A binder for the HicB-like antitoxin domain-containing protein of candidate phyla bacteria faces a mixed chemical problem. The site combines greasy helical side chains, a scattering of acidic groups and strands rich in serine and threonine, and any polar group that a binder hides from water needs a new partner.

The target sequence is: MAKYIKKVNSEFGLPVSFLKEGDSFIAYTPALDLSTSGDTFEEAQKNFVEAVNIFFEELVKMGTVDDVLTELGWQKENGKYIPPVVVSNQTETFSFSFPN

The starting design, a helical minibinder of 66 residues, is: MSPYERYARAMLKVRLEEVEELPPDGKREAQEAMERVKEKAKGLPVPAIQLIVALLGQIYLLWMSQ

Folding the sequences together gives this model.
């Protein structure tokens, strides 16, 4: 008898930060240690969604979803993966003296 | 070339050097994943490079943690 595992489709959110670097926009998620970029904010968003989808597709193909997500700090509860939760986003102030 | 493109290409070089350190099975897995991304992207535009960098990094870490 062939074993058939039915996928449960669910929505989950990933924390993502958008940075402007020169004339480019960078999207980064610490949940996957994955970044992408675009010439506009909208392009970076689109490329980010596409990159995340491909990233998971590759993990599935390699059979490494559980191992990789565990290494990235995800937790598994009731057969579902729970991404790391961003607790806070803050700007810390530092003082530093540079030599002349 | 933009700073983010230069950085992505530099990181790809680092990741490829790491792949060369893997055992044959790990090296093959990394190369196959990279080729699949290149095929979907029809080359190596910067977003494909960034994705490959992320994938190869995870493959390397998994193999080295065993």
């Amino acid at each position: 008898m062939a074993k058939y595992i039915k996928k449960v489709n669910s929505e989950f959110g990933l924390p993502v930060s958008f940075l402007k670097e020169g004339d480019s926009f960078i999207a980064y998620t610490p949940a996957l240690d994955l970044s992408t970029s675009g010439d506009t904010f909208e392009e970076a968003q689109k490329n980010f969604v596409e990159a995340v989808n491909i990233f998971f597709e590759e993990l599935v193909k390699m059979g490494t979803v559980d191992d990789v997500l565990t290494e990235l700090g995800w937790q598994k509860e009731n057969g579902k993966y729970i991404p790391p939760v961003v607790v806070s986003n803050q700007t810390e102030t530092f003082s530093f003296s540079f030599p002349n | 070339m933009s700073p983010y493109e230069r950085y992505a290409r530099a990181m790809l070089k680092v990741r490829l050097e790491e792949v060369e350190e893997l055992p044959p099975d790990g090296k093959r897995e990394a190369q196959e994943a990279m080729e699949r991304v290149k095929e979907k992207a029809k080359g190596l535009p910067v977003p494909a490079i960034q994705l490959i960098v992320a994938l190869l990094g995870q493959i390397y870490l998994l193999w080295m943690s065993q």

All structures and binding outcomes here are computed predictions, and none comes from an assay. Each variant is made from the reference, meaning the best design so far. Residues belong to the binder unless marked as the target's.

## Variant 1

R36, on helix 2, lies against target E58 and K61 and forms a salt bridge with the glutamate. L62, on helix 3, touches target T64 and D67. What is your call on R36W/L62F: keep, cut or indifferent?

Cut, as predicted binding is far worse. No reliable pose emerges, but tryptophan cannot supply the salt bridge, which plausibly contributes.

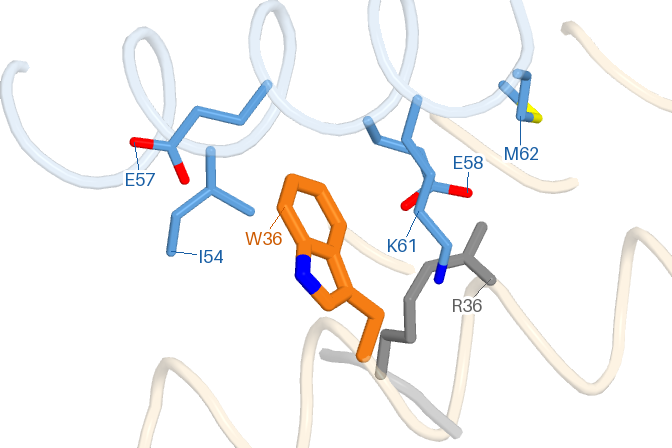
R36W is shown with the old side chain gray, the new one orange, and target I54, E57, E58, K61 and M62 blue. Each close-up shows one of several predicted models, with close polar atoms joined by dashes; the discussion ignores those that don't recur across predictions.

## Variant 2

E29 rests on target M62, and L55 on target F55 and E58. How should E29S/L55Q bind relative to the reference?

Binding is predicted to be impaired. The pose is uncertain, though a polar amide is probably a poor substitute for leucine beside an aromatic ring.

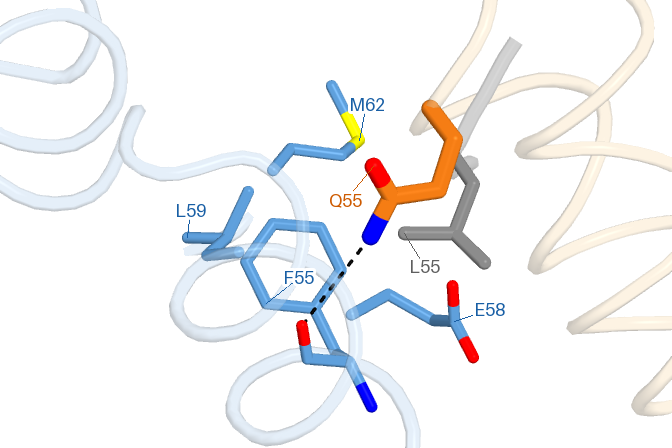
L55Q is shown with target F55, E58, L59 and M62.

## Variant 3

Neither K13 nor L61 makes steady contact with the target. Does K13R/L61K strengthen the binder's hold?

No, predicted binding stays roughly where it was, and the reference stands. R13 still has no steady partner, and K61 only grazes target E71, apparently too lightly for the opposite charges to matter.

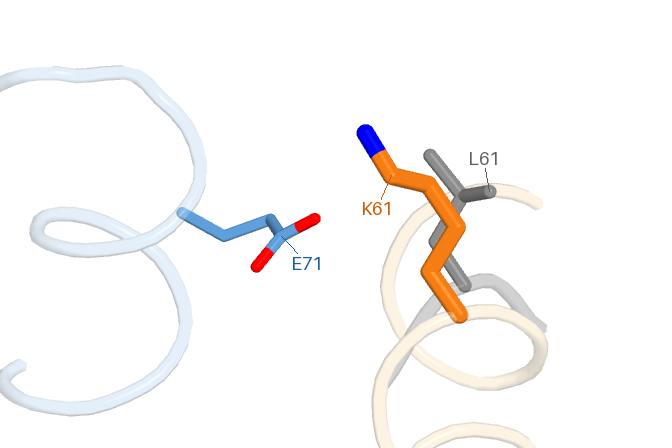
L61K is shown with target E71.

## Variant 4

R36 pairs with target E58, while V46 just brushes target S37. Is R36Q/V46R one to keep, cut or shrug at?

Cut it, because modelled binding falls sharply and no dependable pose remains. Glutamine lacks the charge for the salt bridge, and a long arginine may fit badly at 46; either could be responsible.

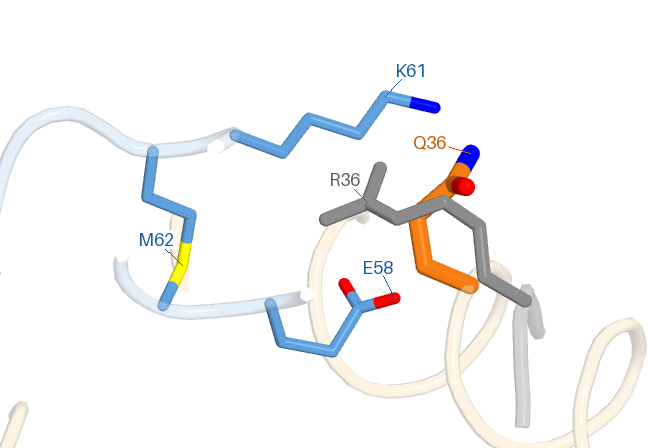
R36Q is shown with target E58, K61 and M62.

## Variant 5

Y4, on helix 1, lies on the target's strand residues I26 and S37, and A54 meets target L34. What outcome do you expect from Y4N/A54F?

Binding is expected to be weaker than the reference's. With the geometry unresolved, one can only infer that asparagine covers less of the strands than a ring does, or that phenylalanine fits awkwardly.

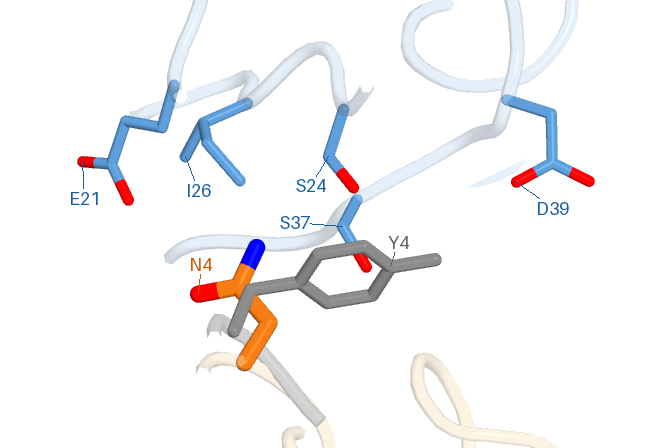
Y4N is shown with target E21, S24, I26, S37 and D39.

## Variant 6

Q50 lies along target S35 and T36 and hydrogen-bonds to target S37. L55 contacts target F55 and E58. Does Q50K/L55M tighten the grip?

No, computed binding gets much weaker, and the binder cannot be placed reliably. Lysine's inability to accept hydrogen bonds may matter, as may the loss of leucine's branched shape.

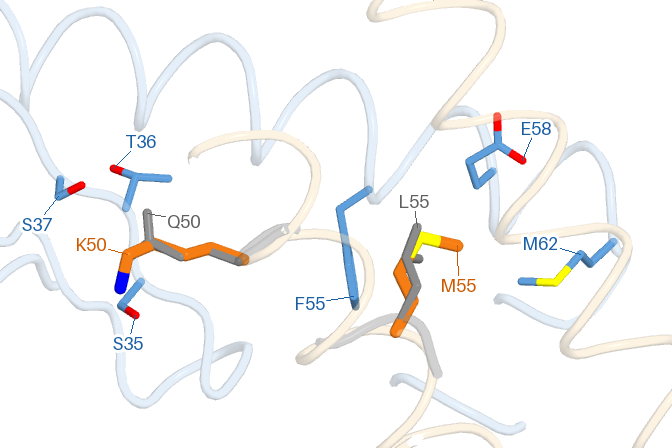
Q50K/L55M is shown with target S35, T36, S37, F55, E58 and M62.

## Variant 7

V37 lightly touches target I54, while L55 sits against target F55 and E58. Keep, cut or indifferent: where does V37K/L55I fall?

It is cut, with a large predicted loss and no trustworthy pose. Lysine may bring charge too near a greasy patch, and isoleucine, branching closer to the backbone, may not fill leucine's space.

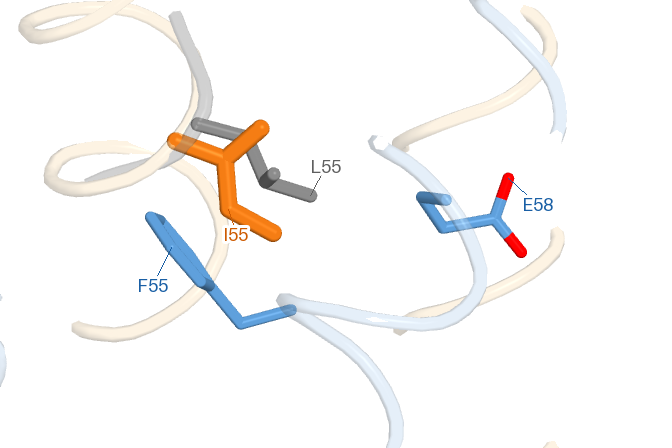
L55I is shown with target F55 and E58.

## Variant 8

L55 and Q58 share the ring of target F55, and Q58 also reaches target V68 and L72. How is L55F/Q58P likely to compare with the reference?

It is predicted to bind less well. Its contacts are unsettled, but proline lacks the backbone hydrogen that a helix relies on and may distort helix 3.

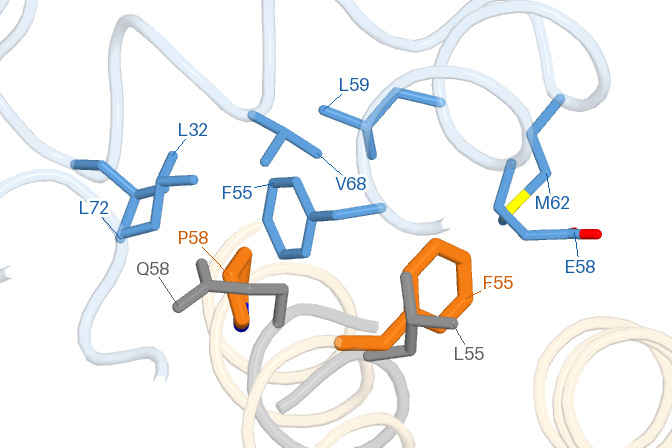
L55F/Q58P is shown with target residues including F55, E58, V68 and L72.

## Variant 9

V46 skims target S37, and L51 nestles among target A51, I54 and F55. Does V46I/L51Q improve the hold?

No, predicted binding weakens greatly, without a convincing pose. Placing a polar amide in that hydrophobic cluster seems a likelier cause than the conservative replacement at 46.

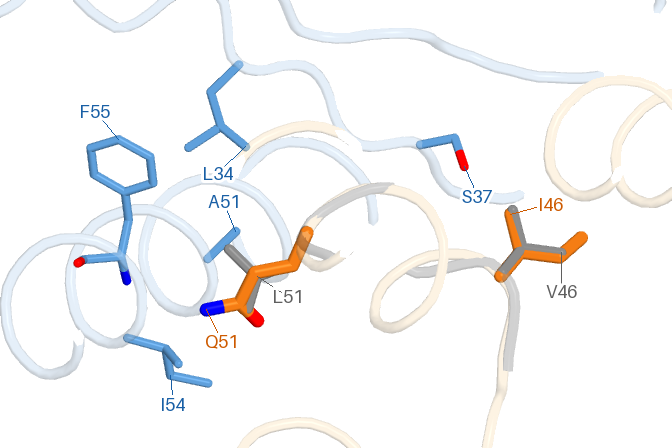
V46I/L51Q is laid onto the reference's pose, with target L34, S37, A51, I54 and F55.

## Variant 10

Q58 touches target F55, V68 and L72, and L62 touches target T64 and D67. What is your verdict on Q58L/L62R?

Indifferent: predicted binding is flat, so neither replacement is carried forward. L58 retains target F55 and V68, and R62 retains target T64. Elsewhere P3 gains contact with target E21 while E29 leaves target M62, so small gains and losses may cancel.

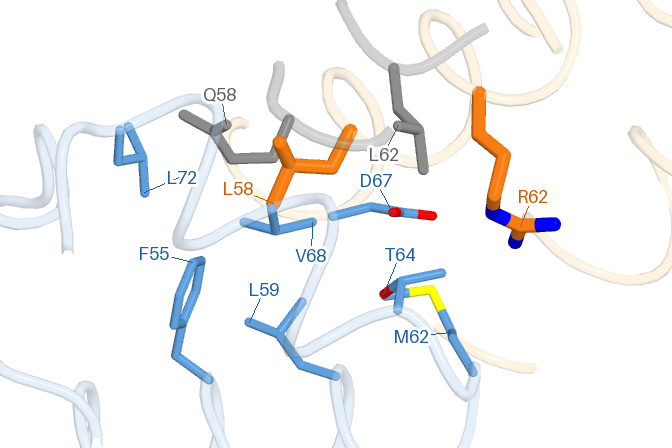
Q58L/L62R is shown with target residues including F55, T64, D67, V68 and L72.

## Variant 11

E29 leans on target M62, and L62 on target T64 and D67. What should E29K/L62G do to binding?

The prediction is weaker binding, in an uncertain pose. Glycine offers no side chain for packing and tends to loosen helices, though the charge reversal at 29 could also contribute.

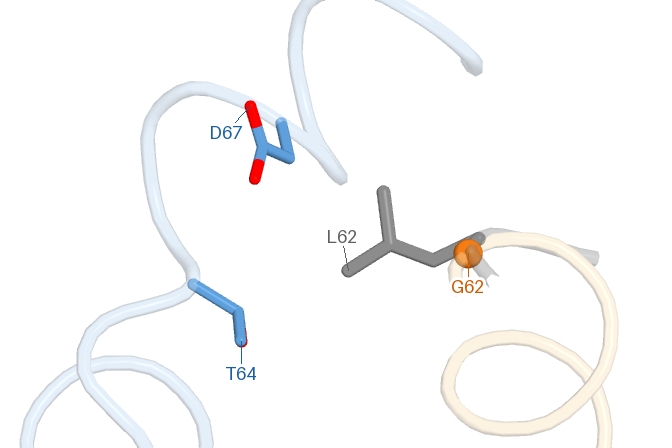
L62G is shown with target T64 and D67.

## Variant 12

R36 forms its salt bridge with target E58, and A54 faces target L34. Does R36W/A54R make the binder hold on more firmly?

No, modelled binding is much weaker, with no clear placement. Every variant replacing R36 so far fares very poorly, which suggests that its charge matters, although it never changes alone. Arginine beside a target leucine may add a penalty.

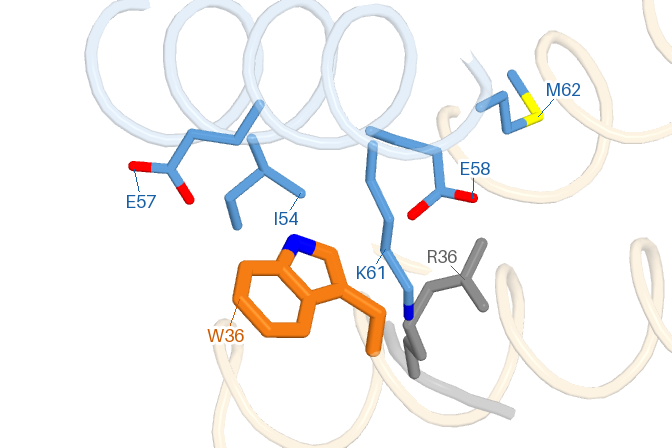
R36W is shown with target I54, E57, E58, K61 and M62.

## Variant 13

Q50 hydrogen-bonds to target S37, and L51 fits against target A51, I54 and F55. Would you keep Q50V/L51Y, cut it or call it even?

Cut it, since predicted binding drops steeply and the pose is unreliable. Valine's side chain cannot hydrogen-bond to the strand, and tyrosine may be too large for leucine's place.

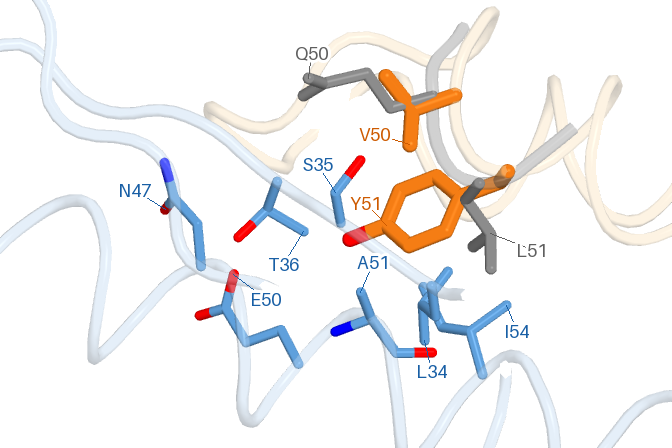
Q50V/L51Y is shown with target residues including S35, T36, A51 and I54.

## Variant 14

Y4 covers target I26 and S37, while A54 touches only target L34. Where do you expect Y4H/A54H to stand against the reference?

Predicted binding is comparable, and the reference is unchanged. H4 preserves the packing and hydrogen-bonds to target E21 and S37. H54 contacts target D33, L34 and F55 and hydrogen-bonds to the backbone of target L32 and D33. The cost of stripping water from these polar rings may offset their new bonds.

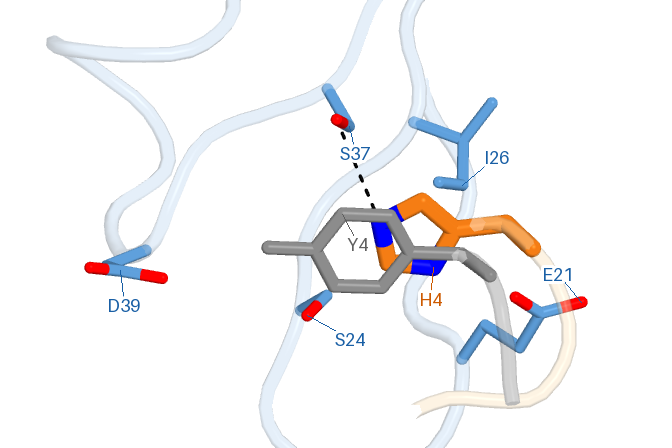
Y4H is shown with target E21, S24, I26, S37 and D39.

## Variant 15

P47 makes only glancing contact with target T36, S37 and N47, and A54 rests on target L34. Does P47M/A54L strengthen binding?

Yes, predicted binding is far stronger, and this becomes the reference. M47 lies along target N47, E50 and A51, while L54 reaches target L34 and F55. Y4 gains hydrogen bonds to the backbone of target S35 and T36, R36 loses its close approach to the like charge of target K61, and Q58 loses target L72.

Both larger nonpolar side chains probably fill space left open before, but their contributions cannot be separated.

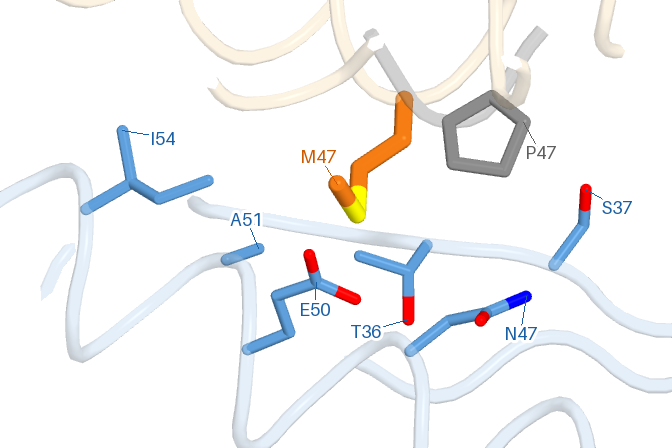
P47M is shown with target T36, S37, N47, E50, A51 and I54.

## Variant 16

In the new reference, Y7 has no steady partner and Q58 touches target V68. What is your call on Y7R/Q58H?

Keep it, as predicted binding improves, and both replacements join the reference. R7 forms a salt bridge with target E21. H58 sits against target F55, V68 and L72 and hydrogen-bonds to target E71, which L61 now touches too. Giving partners to these acidic groups may explain the gain, though either replacement could dominate.

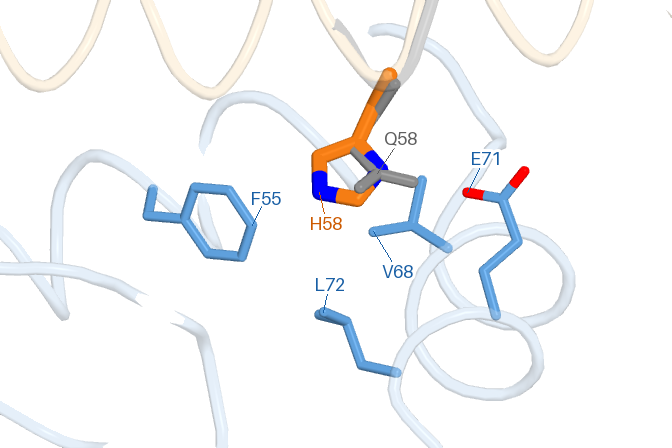
Q58H is shown with target F55, V68, E71 and L72.

## Variant 17

R9 makes no lasting target contact, and Q50 now hydrogen-bonds to target S35. How should R9K/Q50S compare with the reference?

Computed binding is about the same, so neither replacement is adopted. K9 likewise lacks a steady partner, and S50 only brushes target S35. Glutamine's hydrogen bond seems dispensable in this setting, at least when a small polar residue takes its place.

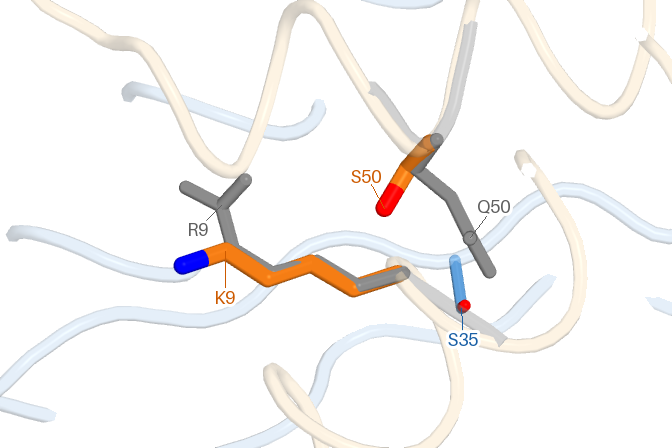
R9K/Q50S is shown with target S35.

## What the target wants

The best design overall is variant 16, which carries Y7R/P47M/A54L/Q58H and is predicted, with a confidently modelled interface, to bind far better than the start.

Its sequence is: MSPYERRARAMLKVRLEEVEELPPDGKREAQEAMERVKEKAKGLPVMAIQLIVLLLGHIYLLWMSQ

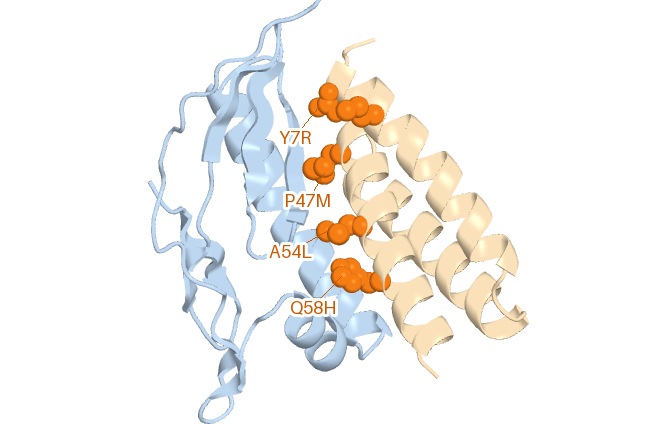
The whole final complex is shown with the target pale blue, the binder pale orange and the side chains that differ from the start as orange spheres.

The predictions favor a nonpolar face on helix 3, with methionine at 47 along the target's helix and leucines at 51, 54 and 55 around target F55. Histidine at 58 combines packing with a hydrogen bond, while I59 and L62 extend the contact over target M62, T64 and D67.

Around that core they favor positive side chains opposite glutamates: R7 at target E21, R36 at target E58, and K40 at target E57 and E58. The strands appear to suit a hydrogen-bonding ring at 4 and a neutral polar residue at 50.

Because the replacements come in pairs, the cautions are inferences. The predictions argue against removing the charge at 36, exchanging the leucines at 51 or 55 even for other bulky residues, and putting proline at 58 or glycine at 62. Extra hydrogen bonds alone do not guarantee better predicted binding.